The starting design was a 119-residue nanobody set against a mostly helical face of a bacterial antitoxin Xre/MbcA/ParS-like toxin-binding domain-containing protein.

Target sequence: MPLEDEYPGDADWQSTVELYKEDYLDEDAHTLAQALGGDLDLAVVLRGRRGLKEGLWWIERKVPALDNVRPVDCLEDPRLIRRLRTALMSMP

Starting design: QVQLQESGGGLVQAGGSLRLSCAASGFTVSDYTMGWYRQAPGKEREFVAAILSRGITVYADSVKGRFTISRDNAKNTVYLQMNSLKPEDTAVYYCAAPDTDEEEFEEYWGQGTQVTVSS

Predicted complex (target, then binder):
Amino acid sequence: MPLEDEYPGDADWQSTVELYKEDYLDEDAHTLAQALGGDLDLAVVLRGRRGLKEGLWWIERKVPALDNVRPVDCLEDPRLIRRLRTALMSMP
Amino acid sequence: QVQLQESGGGLVQAGGSLRLSCAASGFTVSDYTMGWYRQAPGKEREFVAAILSRGITVYADSVKGRFTISRDNAKNTVYLQMNSLKPEDTAVYYCAAPDTDEEEFEEYWGQGTQVTVSS
Repeated sequence: MPLEDEYPGDADWQSTVELYKEDYLDEDAHTLAQALGGDLDLAVVLRGRRGLKEGLWWIERKVPALDNVRPVDCLEDPRLIRRLRTALMSMP
Repeated sequence: QVQLQESGGGLVQAGGSLRLSCAASGFTVSDYTMGWYRQAPGKEREFVAAILSRGITVYADSVKGRFTISRDNAKNTVYLQMNSLKPEDTAVYYCAAPDTDEEEFEEYWGQGTQVTVSS
């Protein structure tokens, strides 16, 4: 089943974002947001999971958990945004 | 074999400009995220700017508005145009490319080029 169908909802996403902001709302998160269309919530979670350098690399990879979509290509499609959020909340 | 060669550093007065070049061989720069980092004496290497494979550019706050990253795909070269230079920009500047042939993240770095900004 598509990963976006497993999206736990906006409340769970916001809780994840707030948790990551405690430690990772820093200059590197703001730099990642530049590459993510200005989405600071996505950026702060990615900053915490991968850091700046690996994050900048990862967002341009075709990611198997995203059905081989690149994270940067998710940003203008609400269904793909949910897929990306779900991946960030559940991937190791 | 991946190689990165930086050039264009030197001594410049505050307020001046320099253009750094990073010539790459062994891969195509437009296929990868290319970055500039810098390291001042006694400090850790810090992010300056990156250009993503799709052409999006990102900058550290300290250089935003003054520095411009770009690339010339025909020359397989990445540039850093540095304007309005300040003494705090003094550092060795490094070009970086990720190794993306595998699923693992790895990095390649050039030898660096010294930029010295006098007041």

All structures and binding changes were predicted computationally, and none was confirmed by measurement. Numbering is sequential along each chain and follows no antibody scheme.

The binder's F47 and V58 lay against target T31 and L56, its P98 and F105 met target W57, and its E107 formed a salt bridge with target K53. Binder T33, S53 and R54 all hydrogen-bonded to target E60.

## Variant 1: T100P

The binder with T100P in CDR3 was predicted to be a stronger hit than the starting design. Neither threonine nor proline held a steady target contact, so contacts did not explain the gain, though proline may have stiffened the loop. This became the working design.

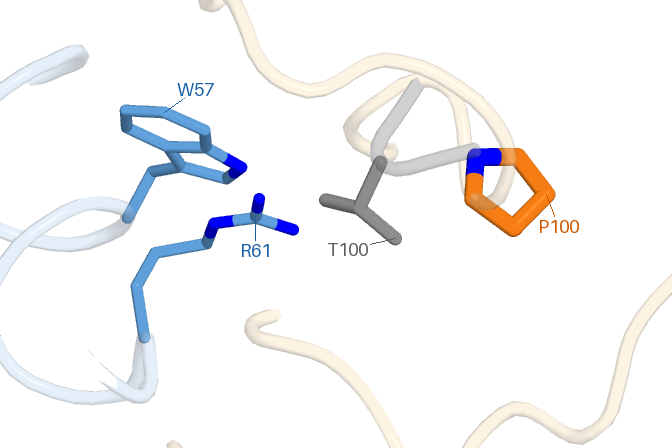
T100P near target W57 and R61, with the old side chain in gray, the new one in orange and target residues in blue. Dashes in these pictures mark polar contacts in a single prediction; only those that persist from model to model count as bonds in the text.

## Variant 2: L52F

Against the working design, the L52F variant lost on predicted affinity. In CDR2, leucine had rested against target E60, while phenylalanine also reached A35, L56 and I59. However, binder T33 and V58 lost contacts with target L56, and binder R54 with target V72, suggesting that the ring displaced its neighbours. Leucine stayed.

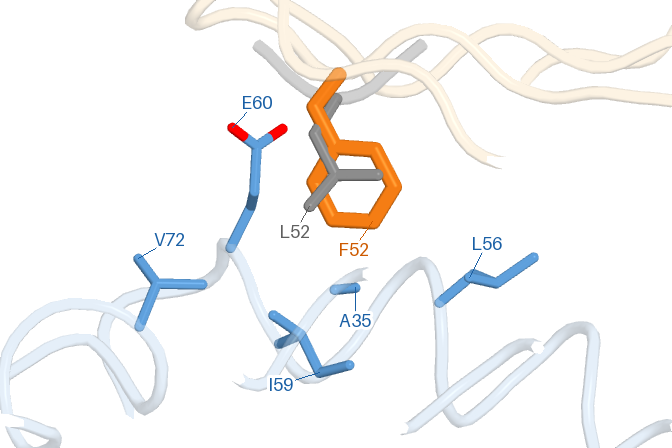
L52F with target A35, L56, I59, E60 and V72.

## Variant 3: Y32F, S53R, R54T

Binding was modelled for Y32F, S53R and R54T together, and the result was near parity with the working design. CDR1 position 32 only grazed target E60 either way. In CDR2, R53 kept the backbone hydrogen bond to target E60 but lost serine's additional one, and sat against the like-charged target R70. T54 gave up arginine's hold on target E60, V72 and D73. These losses left the even result unexplained, and nothing was kept.

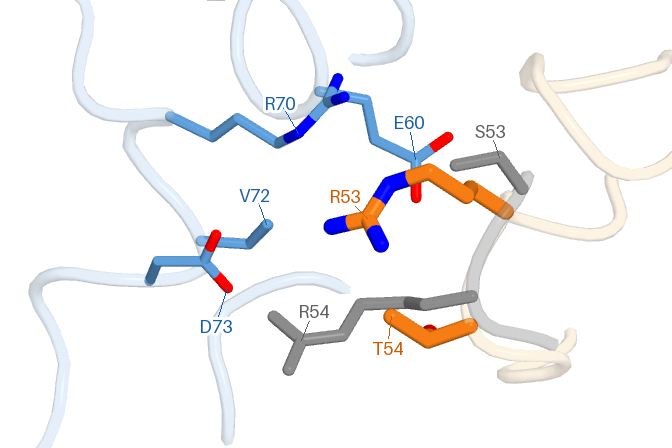
S53R and R54T with target E60, R70, V72 and D73.

## Variant 4: L52R

The CDR2 substitution L52R greatly weakened predicted binding and was dropped. Leucine had lain against target E60, but the variant could not be placed reliably, leaving no new contacts to interpret. A long, charged side chain may suit this site poorly.

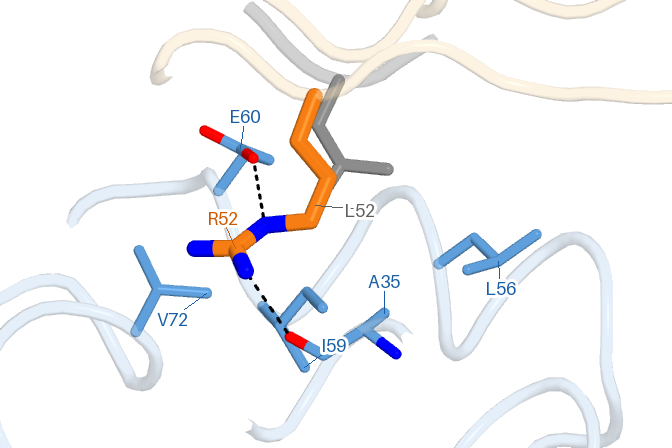
L52R with target A35, L56, I59, E60 and V72.

## Variant 5: E103D

Computed binding strength for E103D seemed level with the working design. Both acids only brushed target W57 and R61, so shortening this CDR3 side chain probably disturbed little. Glutamate stayed.

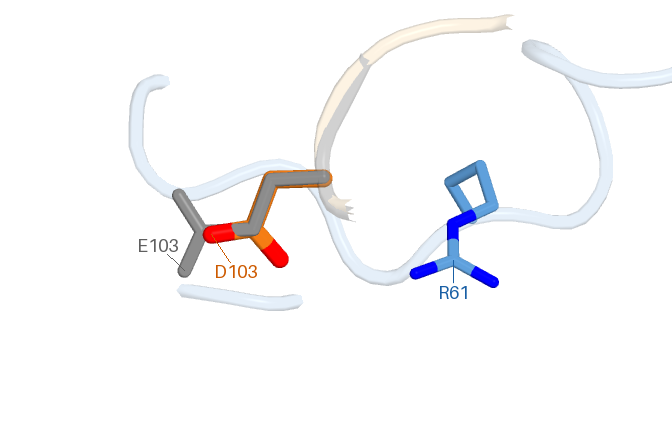
E103D beside target R61.

## Variant 6: T33L

With T33L in CDR1, the binder was predicted to bind more readily. Threonine had hydrogen-bonded to target E60 and the L56 backbone. Leucine instead nestled against target L56 and W57, while binder R54 gained a salt bridge to target E60. Covering the hydrophobic patch plausibly outweighed the lost hydrogen bonds. T33L joined the working design.

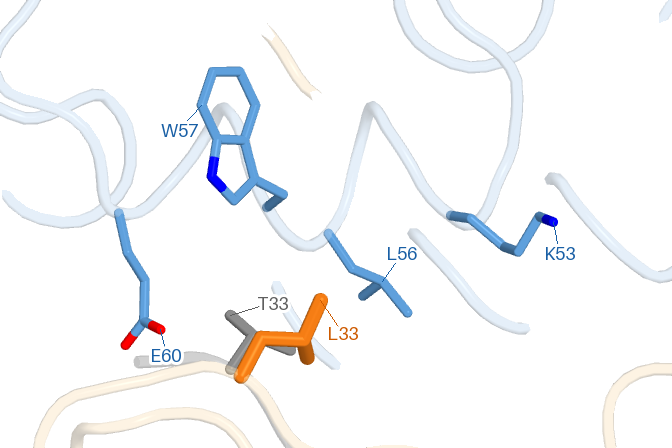
T33L with target K53, L56, W57 and E60.

## Variant 7: A50L

The binder with A50L in CDR2 was a far weaker predicted hit than the working design. Alanine had scarcely reached target L56. Leucine pressed against it, but binder F47 lost its own contact there, and binder R54 lost its backbone hydrogen bond and salt bridge to target E60. The added bulk apparently crowded the interface, and alanine stayed.

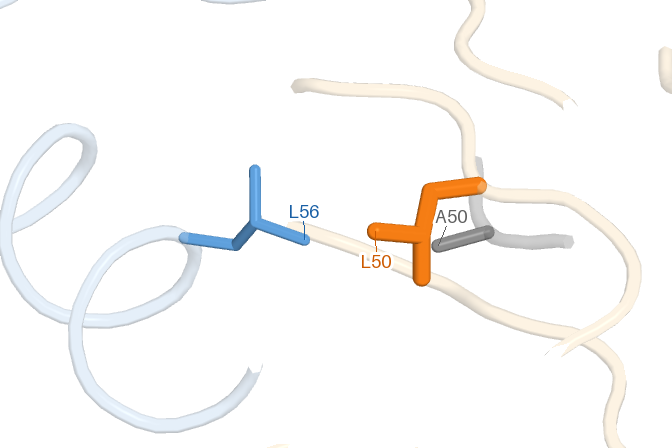
A50L beside target L56.

## Variant 8: R54I

Against the working design, R54I roughly tied on predicted affinity. Isoleucine preserved the backbone hydrogen bond to target E60 and the contact with V72, and binder L52 gained contact with target I59. Losing the salt bridges to target E60 and D73 may have been offset by relief from repulsion near R70. The variant was set aside.

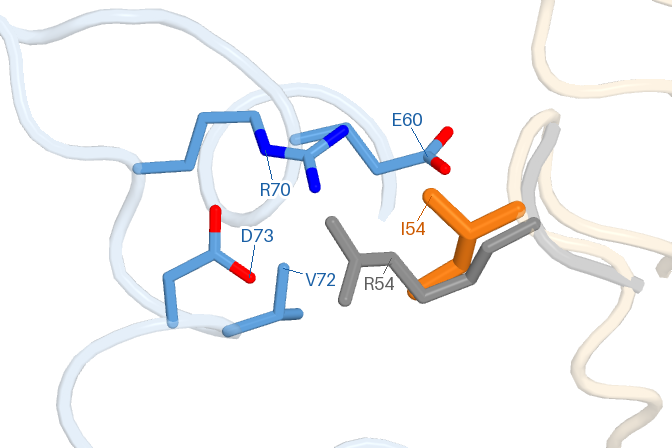
R54I with target E60, R70, V72 and D73.

## Variant 9: S53R, R54I, P98A

For S53R, R54I and P98A together, modelled binding showed a gain over the working design. Binder R53 and I54 held target E60 through their backbones, without serine's extra hydrogen bond or the former salt bridges. In CDR3, A98 largely released target W57, while binder D99 gained a backbone hydrogen bond to it and P100 settled against it.

Removing a proline may have let the loop reseat, but no single substitution could be credited. All three entered the working design.

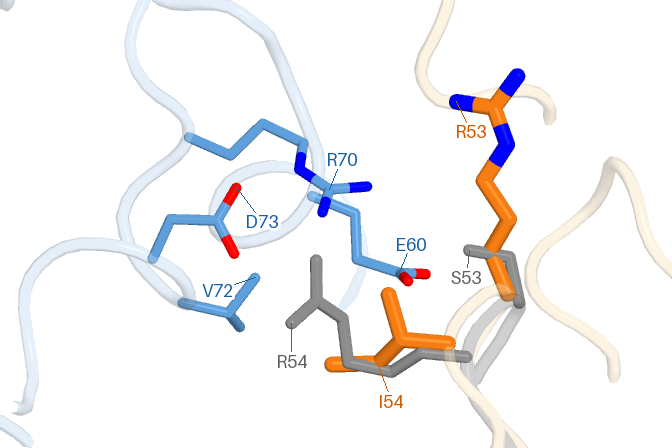
R54I and S53R with target E60, R70, V72 and D73.

## Variant 10: A98S

The CDR3 substitution A98S left predicted binding essentially as it was. Serine, like alanine, hardly met target W57, and its hydroxyl found no target partner. Alanine stayed.

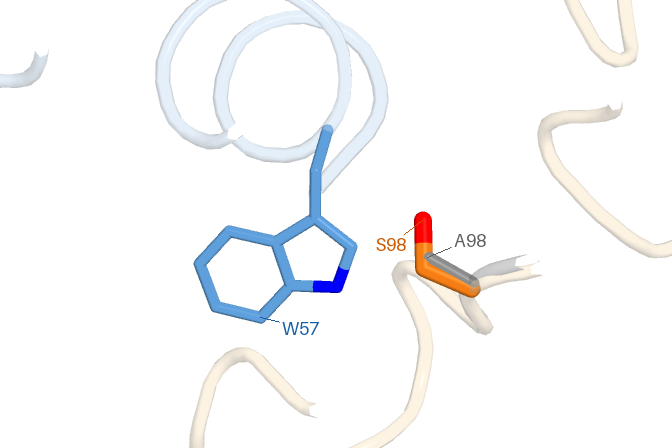
A98S beside target W57.

## Variant 11: L33M, P100M, E103M

Computed binding strength with L33M, P100M and E103M seemed far lower than for the working design. Binder M33 still covered target L56 and W57, and binder M103 remained peripheral. M100 kept proline's contacts with target W57 and E60 but lost R61. Contacts hardly explained so large a drop, especially as CDR2 gained some. Greater flexibility may have contributed, and none of the three was kept.

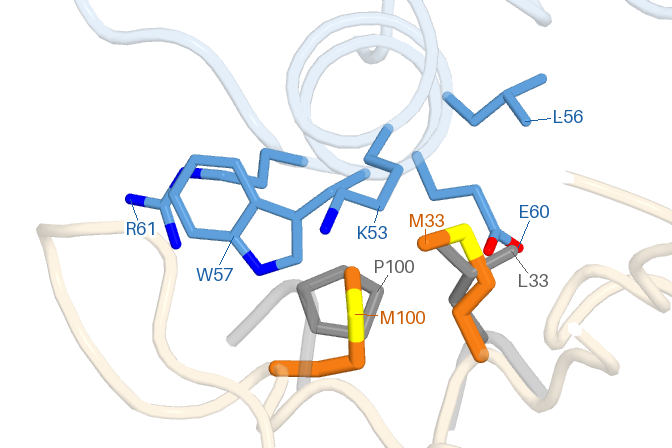
P100M and L33M with target K53, L56, W57, E60 and R61.

## Variant 12: D99N, E102D, E107Y

With D99N, E102D and E107Y in CDR3, the binder was expected to bind much as before. Positions 99 and 102 still hydrogen-bonded to target W57 and R61 through their backbones, which need no particular side chain. Y107 stayed against target K53, trading the salt bridge for a possibly compensating hydrogen bond to its backbone. The working design was unchanged.

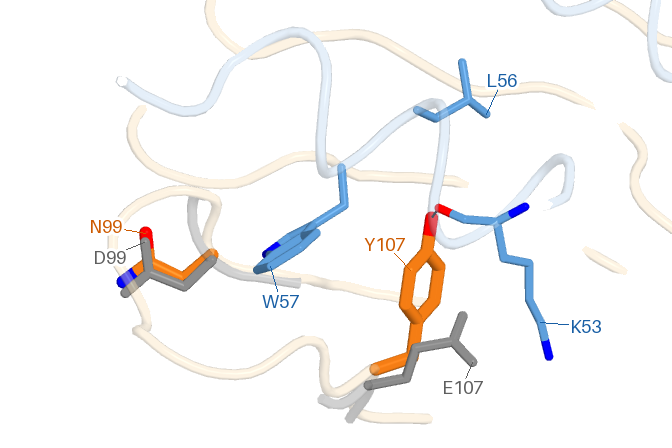
E107Y and D99N with target K53, L56 and W57.

## Variant 13: L52K

The binder with L52K was predicted to be a far weaker hit than the working design. Lysine kept contact with target E60 and hydrogen-bonded to the A35 backbone, but lost I59, while binder I54 left target V72. The new bond probably could not repay placing a charge in partly nonpolar surroundings. Leucine stayed.

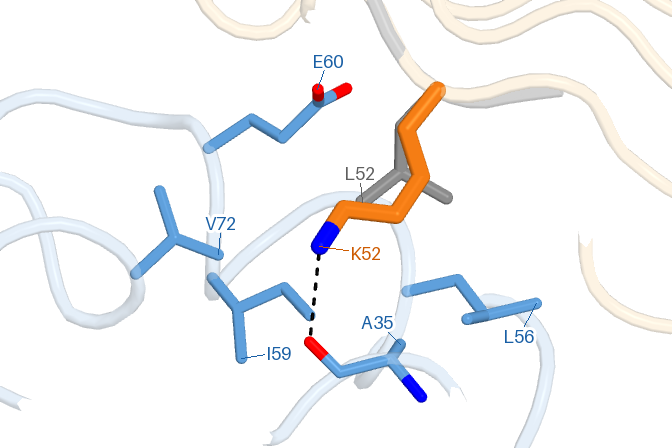
L52K with target A35, L56, I59, E60 and V72.

## Variant 14: F105Y

Against the working design, F105Y about tied on computed affinity. Either CDR3 ring lay across target K53, E54 and W57, suggesting that the hydroxyl was tolerated but added little. Phenylalanine was retained.

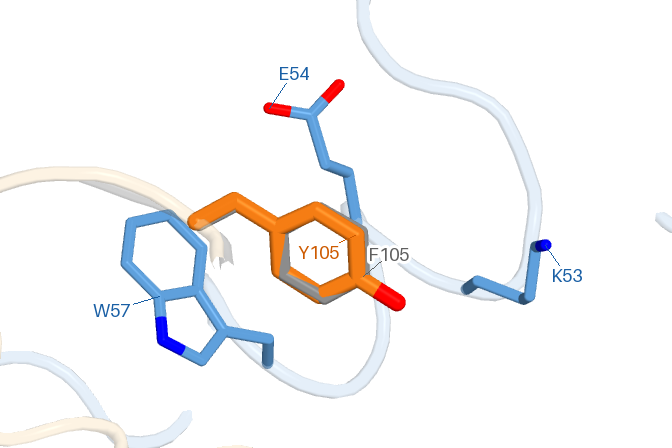
F105Y with target K53, E54 and W57.

## Variant 15: L33D, D99N, E107D

Binding was modelled for L33D, D99N and E107D, and the result was a large loss relative to the working design. D33 abandoned target L56 and W57 and brought negative charge near E60. Binder N99 and D107 preserved their predecessors' contacts, making L33D the likeliest cause, although it was not tested alone. The variant was dropped.

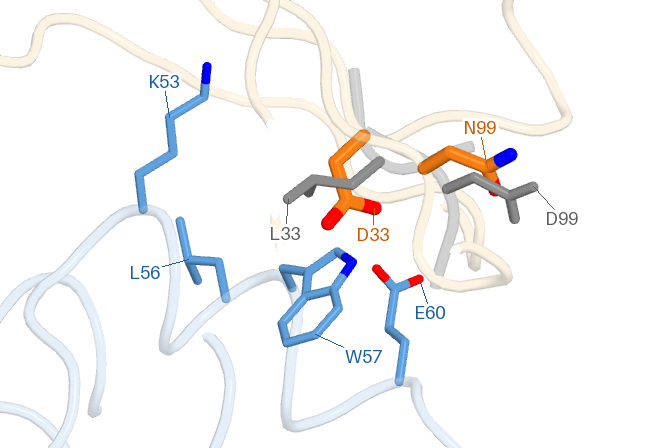
L33D and D99N with target K53, L56, W57 and E60.

## Variant 16: P100W

The CDR3 substitution P100W sharply weakened predicted binding. Proline had fitted against target W57, E60 and R61, whereas tryptophan met E54 and W57. Binder D99 lost its backbone hydrogen bond to target W57, and binder F105 left target E54, suggesting that the large ring unseated the loop. Proline stayed.

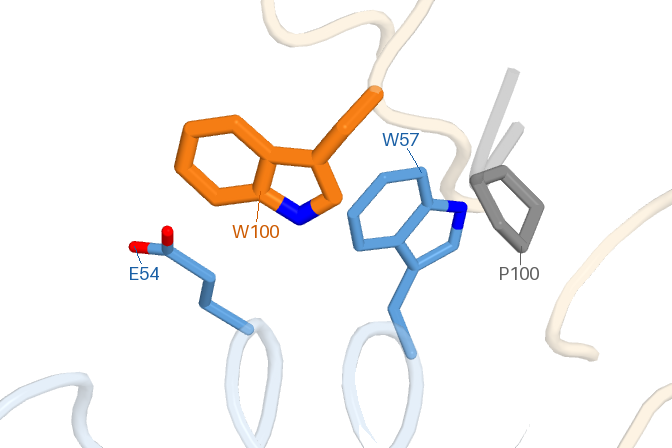
P100W with target E54 and W57, the old binder overlaid on the new pose.

## The final design

The best design was variant 9, carrying T33L, S53R, R54I, P98A and T100P. Its predicted binding was far better than that of the start, and its interface was modelled with confidence.

Final sequence: QVQLQESGGGLVQAGGSLRLSCAASGFTVSDYLMGWYRQAPGKEREFVAAILRIGITVYADSVKGRFTISRDNAKNTVYLQMNSLKPEDTAVYYCAAADPDEEEFEEYWGQGTQVTVSS

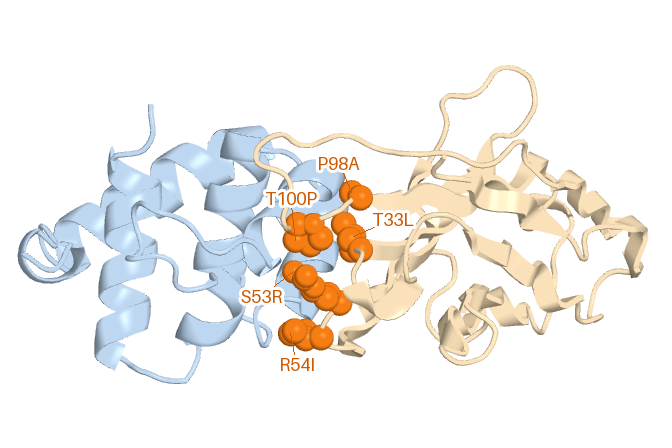
The final complex, with the target in pale blue, the binder in pale orange and side chains that differ from the start as orange spheres.

The predictions favored nonpolar cover over target L56 and W57: leucine at binder position 33, proline at 100 and an aromatic ring at 105, supported by F47 and V58, which were never varied. They also favored a small residue at binder position 50 and leucine at 52, against target I59 and E60.

Binder positions 53, 54, 99 and 102 supplied backbone hydrogen bonds to target E60, W57 and R61 and tolerated different side chains. Salt bridges from binder positions 54 and 107 appeared replaceable. The predictions argued against added bulk at binder positions 50, 52 and 100, positive charge at 52 and probably negative charge at 33. New contacts there did not pay when they came at the expense of neighbouring ones.